# Nanobody variants against a DUF302 domain-containing protein

The target is a DUF302 domain-containing protein from Gammaproteobacteria.

Target sequence: MKRTKVNLSVTDSAESLTKSLQEKGFKLFCDIDHQANANGVDLEMPASRVLIFGNPVAGTKLMQVDIAMSLDLPLRIAIVDIDGETLIIHQTSEDYCRNYQVEHHPVLKKVEELFATLVSEI

Starting nanobody (numbered sequentially along the chain): EVQLVESGGGLVQPGRSLTLSCAASGFKVRENAAGWYRQAPGKQRELVAAIFLTKIKYADSVKGRFTISRDNAKNSIYLQMNSLRPEDTALYYCALADADWLTTREEDYDYWGQGTQVTVSS

Folding the sequences together gives this model.
Amino acid sequence: MKRTKVNLSVTDSAESLTKSLQEKGFKLFCDIDHQANANGVDLEMPASRVLIFGNPVAGTKLMQVDIAMSLDLPLRIAIVDIDGETLIIHQTSEDYCRNYQVEHHPVLKKVEELFATLVSEI
Amino acid sequence: EVQLVESGGGLVQPGRSLTLSCAASGFKVRENAAGWYRQAPGKQRELVAAIFLTKIKYADSVKGRFTISRDNAKNSIYLQMNSLRPEDTALYYCALADADWLTTREEDYDYWGQGTQVTVSS
């Protein structure tokens, strides 16, 4: 996985990513607030959010190569607080190639470029 | 091997309309981001409109006057230009990006046409 430090809070980073995803034509399926869920049962944890997003073109191309990719689709990006710093966390092409038969498929380069672009726009 | 051919440019009076067409071969417009860019003499090339699936972005200067559309069966992209102004005078380029998301970044566009001239003057 790849971890990138950013200069916004978890909340502001998630809002920025949400806007970028929607402007790029992605559907945001879920915004999971792990800290809010923990607080709802009187447990404490640092800020942690997961955005789950996709579009039918990118997901279909990956699943056409290996249908088992359905387990890891739609795509996910995590925004977490570690010791007062906000980190963006996502899978890499190496992570997908380790678990699935998607080696050398051009769509993995596009997914890497997408994540790099999303992080750079925060 | 990828070719983009723009057509439909010409000389028109202010307030009139033109339709630009871009026929693509060797690359599917249905599955990728597409756009129109323009370059006026002595100026940098600028985005006019971009499309991916159903998501569309327009430059502020053309919103409400220009409409981008796509015909997947003809593998073609169109730009309907209404209420044309002298400042719309430029060489108009069709471009395709090998991207599974909407992009307005010029550097993401891999394939470019030769351009079609639009001149708006009385």

Every structure and outcome here reflects how a prediction model sees the interface, and none is a laboratory measurement.

## 1. W101→L

W101→L, in the binder's CDR3, ranks worse than the starting design. The tryptophan rests against target K24, F26 and L114, while the leucine variant cannot be placed with confidence. A smaller side chain probably covers too little of this surface. The start remains the incumbent.

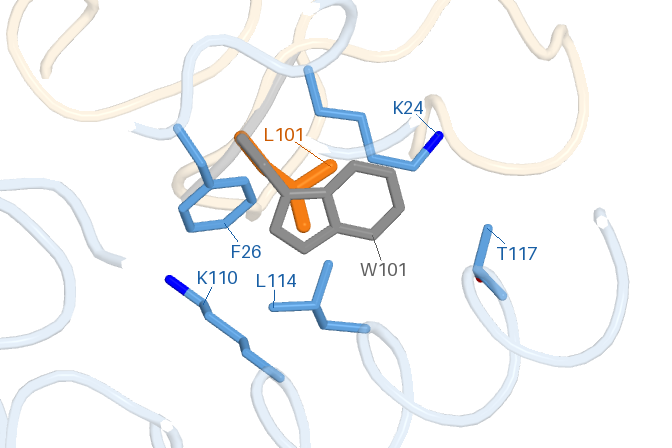
W101→L overlaid on the earlier pose, with the old side chain gray, the new one orange, and target K24, F26, K110, L114 and T117 blue. Dashes in these pictures mark polar contacts in a single prediction; the discussion ignores those that don't recur across predictions.

## 2. D98→E

With D98→E in CDR3, the nanobody is a poorer predicted binder. D98 forms a salt bridge with target K110. Glutamate keeps the charge, so its extra length may be the problem, but there is no reliable pose to confirm this.

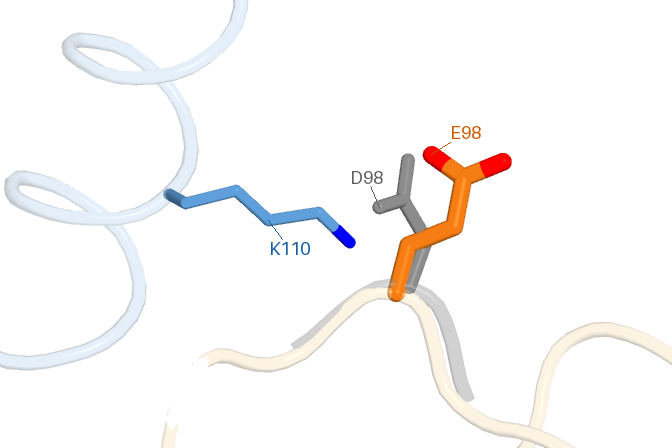
D98→E beside target K110.

## 3. R105→G

The CDR3 substitution R105→G makes binding less likely, by the model. The arginine hydrogen-bonds to target T117, and the glycine variant has no dependable placement. Losing the side chain, loosening the loop, or both could be responsible.

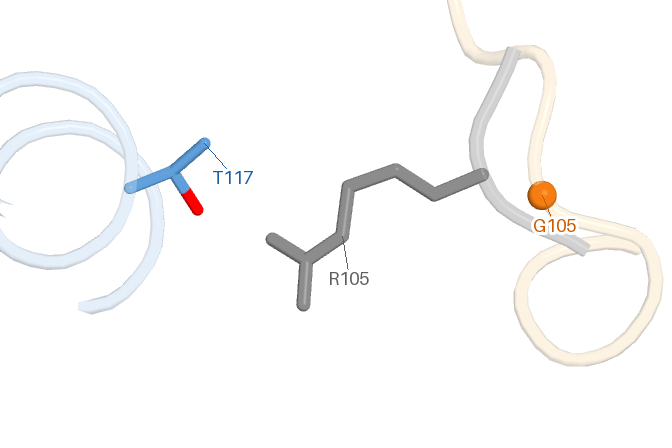
R105→G with target T117.

## 4. W101→Q

W101→Q ranks worse than the incumbent. The model cannot settle on a pose once the ring that meets target K24, F26 and L114 is gone. Neither nonpolar leucine nor polar glutamine stands in for it, which suggests that the indole's broad, flat face matters.

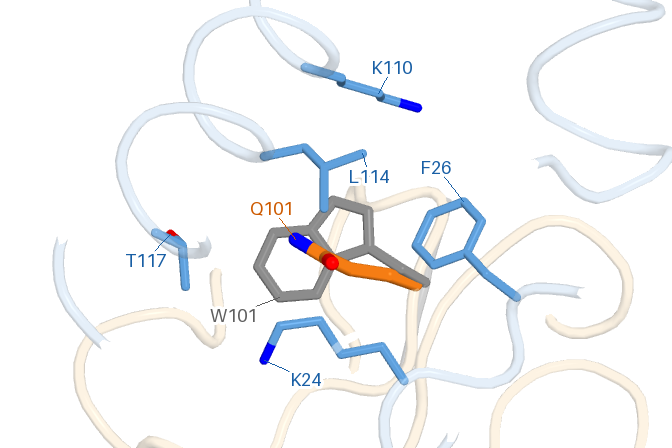
W101→Q overlaid on the earlier pose, among target K24, F26, K110, L114 and T117.

## 5. K55→R

In CDR2, K55→R gives a poorer predicted binder. The lysine hydrogen-bonds to the backbone of target Q22 and lies along E23 and G25. Arginine's wider tip may fit this helix end less well despite its equal charge, although the variant's pose is too uncertain to tell.

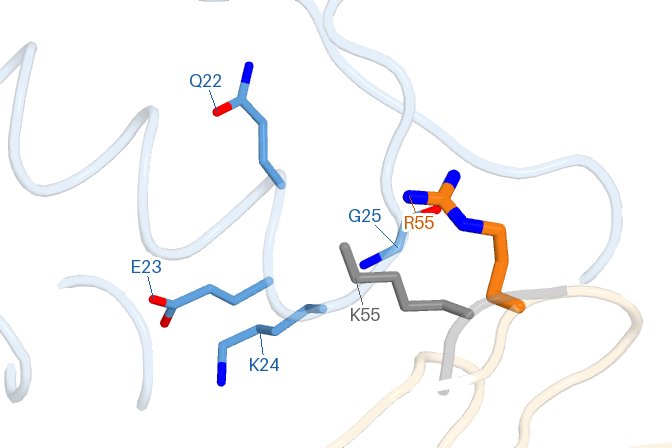
K55→R near target Q22, E23, K24 and G25.

## 6. D100→Q

D100→Q, in CDR3, ranks better and becomes the incumbent. Glutamine keeps the backbone hydrogen bond to target N55 and the packing against V57, A58 and K61, but gives up aspartate's salt bridges to K61 and K110. This partly nonpolar site may prefer an uncharged occupant.

The surroundings shift too. Target K110 trades its salt bridge with binder D98 for one with binder D110, and binder R105 settles against target T117. Binder D108 comes close to the like-charged target E113.

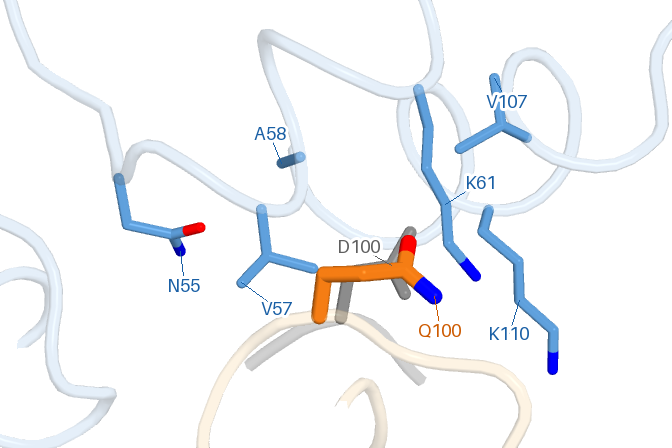
D100→Q among target N55, V57, A58, K61, V107 and K110.

## 7. L102→Y

By the model, the CDR3 variant L102→Y is far less likely to bind. L102 lies against target K24, and their backbones share a hydrogen bond. Tyrosine yields no trustworthy pose, possibly because its ring is too bulky for so close an approach.

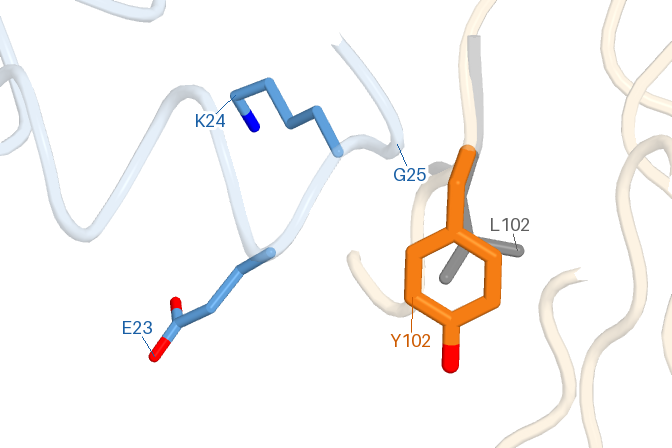
L102→Y beside target E23, K24 and G25.

## 8. Q100→F

Q100→F produces a better predicted binder and is carried forward. The backbone hydrogen bond to target N55 and the contacts with V57 and A58 persist, while the side chain leaves K61 and reaches V107, K110 and V111. The phenyl ring plausibly suits this valine-rich patch better than either aspartate or glutamine.

Elsewhere, binder L53 gains contact with target N55, and binder D98 gains a backbone hydrogen bond to target K110. A salt bridge between binder E31 and target K61 is lost.

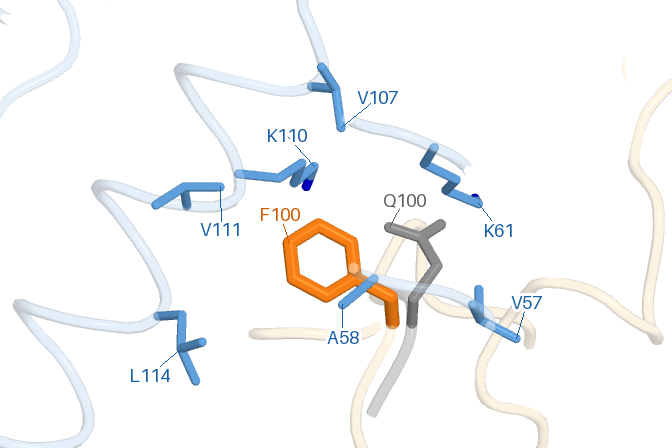
Q100→F among target V57, A58, K61, V107, K110, V111 and L114.

## 9. F52→S

The CDR2 substitution F52→S ranks far worse. Phenylalanine sits against target N55 and V57, whereas serine holds no lasting contact, so lost packing is a likely cause. Binder L53, R105 and D110 also lose interactions with target N55, T117 and K110, respectively. New contacts from binder E31, T54 and F100 evidently do not compensate.

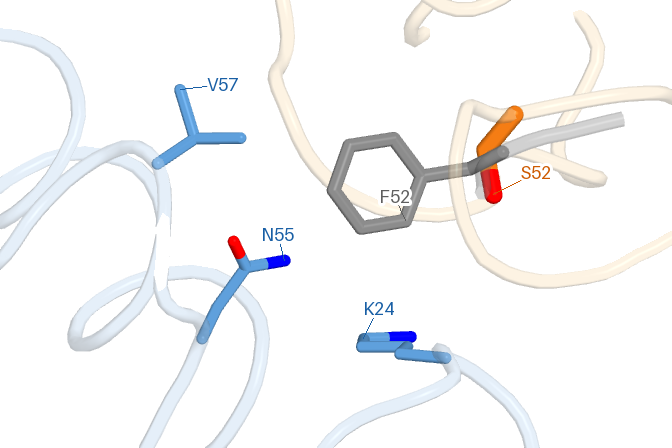
F52→S with target K24, N55 and V57.

## 10. A99→L

With A99→L in CDR3, the model finds binding more likely, and this variant takes over as incumbent. Alanine has no consistent contact, and leucine only grazes target K110 and E113. Binder W101 now also reaches target E113, while binder R105 loses its hydrogen bond to target T117 and binder D110 its salt bridge to target K110. The benefit may come through loop shape, but the contacts do not clearly explain it.

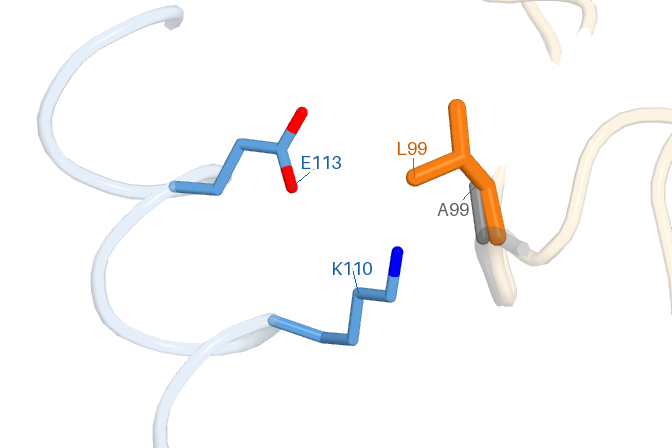
A99→L near target K110 and E113.

## 11. F52→N

F52→N is a poorer predicted binder than the incumbent. Asparagine merely brushes target K24, and the ring's packing against N55 and V57 disappears, as does binder L53's contact with N55. Binder T54 and K55 gain hydrogen bonds to the target backbone, and binder E31 pairs with target K61. As with serine, added polar contacts seem unable to replace the ring.

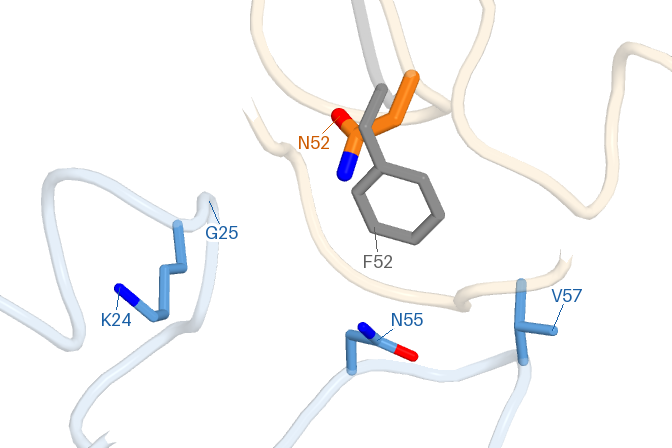
F52→N with target K24, G25, N55 and V57.

## 12. D98→N

D98→N ranks about the same, so the incumbent keeps its aspartate. Both residues lean on target K110 and make a backbone hydrogen bond to it, and the variant adds a salt bridge from binder E31 to target K61. Charge at position 98 appears dispensable in this background, where its original salt bridge is already gone.

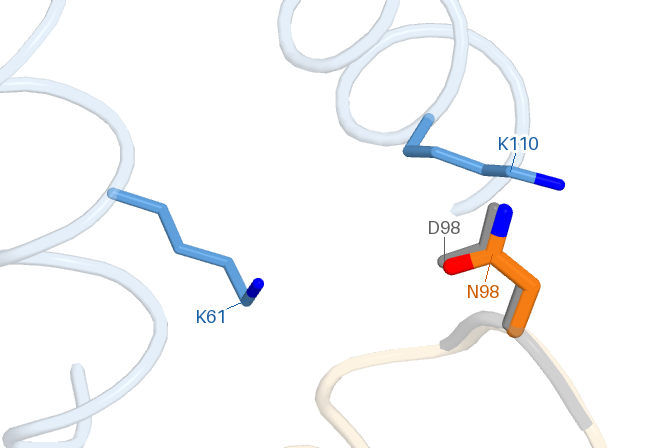
D98→N beside target K61 and K110.

## 13. L102→W

L102→W makes a far poorer predicted binder. Tryptophan retains both the backbone pairing and the packing with target K24, and binder E31 and F100 gain contacts with target K61. The contacts therefore leave the drop unexplained. Together with the tyrosine result, it suggests that large aromatics fit badly here.

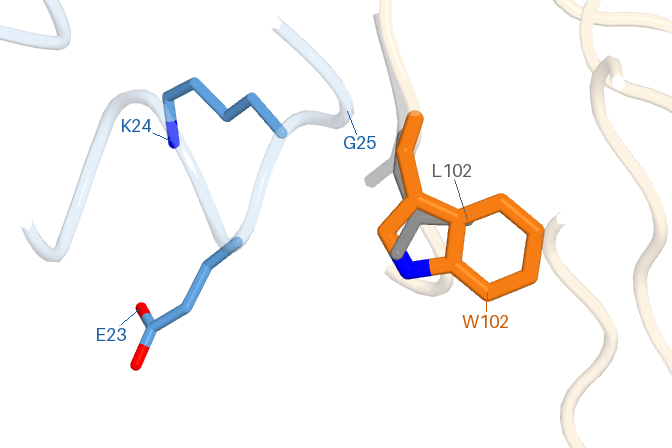
L102→W next to target E23, K24 and G25.

## 14. W101→F

The model rates W101→F as less likely to bind. Phenylalanine still meets target K24, F26 and L114 but lacks tryptophan's reach to K110 and E113. Neighbouring binder residues L99 and F100 pick up some packing, apparently too little to make up for it. An aromatic ring alone seems insufficient without the size of the indole.

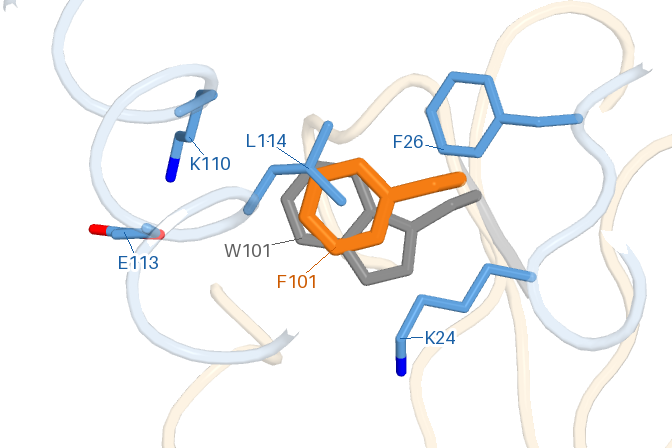
W101→F among target K24, F26, K110, E113 and L114.

## 15. L53→R

L53→R, in CDR2, ranks worse and is set aside. Leucine contacts target N55 and V57, while arginine shifts to P56 and V57. Binder K55 and R105 regain hydrogen bonds to target Q22 and T117, but binder W101 loses target E113. A long, charged side chain may be ill suited to this largely nonpolar spot.

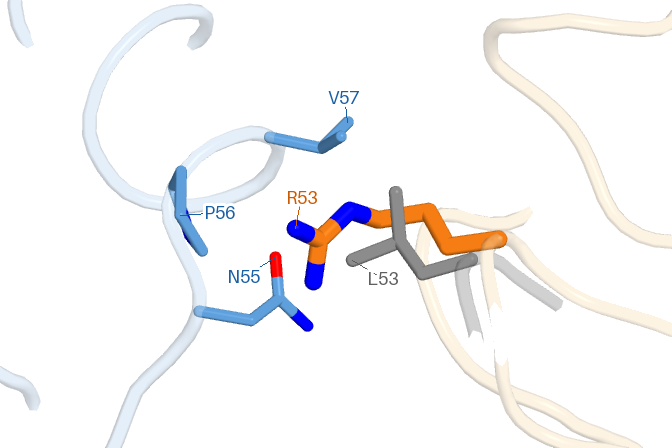
L53→R near target N55, P56 and V57.

## The best design and what the target favors

The best design is variant 10, which carries A99→L/D100→F relative to the start. It ranks far better than the starting nanobody, and its interface is predicted with moderate confidence.

Final sequence: EVQLVESGGGLVQPGRSLTLSCAASGFKVRENAAGWYRQAPGKQRELVAAIFLTKIKYADSVKGRFTISRDNAKNSIYLQMNSLRPEDTALYYCALADLFWLTTREEDYDYWGQGTQVTVSS

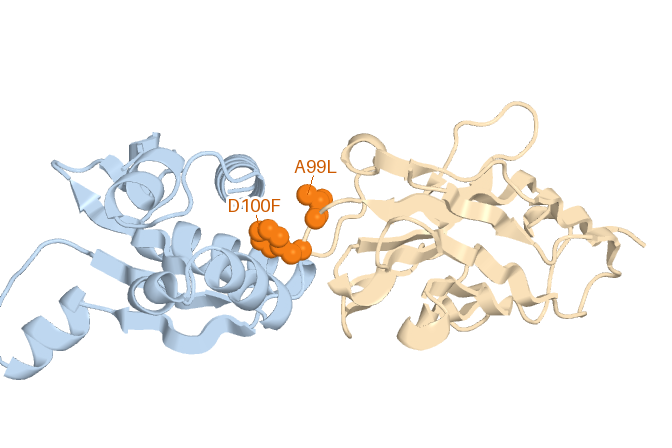
The whole final complex, with the target pale blue, the binder pale orange, and the side chains that differ from the start as orange spheres.

The predictions favor a hydrophobic CDR3 segment held by backbone hydrogen bonds. Binder position 100 does best with phenylalanine, which lies against target V57, A58, K110 and V111. Position 101 favors tryptophan, spanning target K24, F26, K110, E113 and L114, over every smaller residue tried. Position 102 favors leucine where its backbone pairs with target K24. Leucine also outranks alanine at 99, though it makes little direct contact, and 98 accepts aspartate or asparagine.

In CDR2, the predictions favor nonpolar cover for target N55 and V57, supplied by binder F52 and L53, along with lysine at 55 beside target E23 and G25.

By the model, the binder changes most worth avoiding are bulky aromatics at 102 and small polar residues at 52, with arginine at 53 also unfavorable. Glutamate at 98, arginine at 55 and glycine at 105 each rank worse in the starting background. Overall, the predictions appear to reward well-fitted nonpolar packing more than additional salt bridges.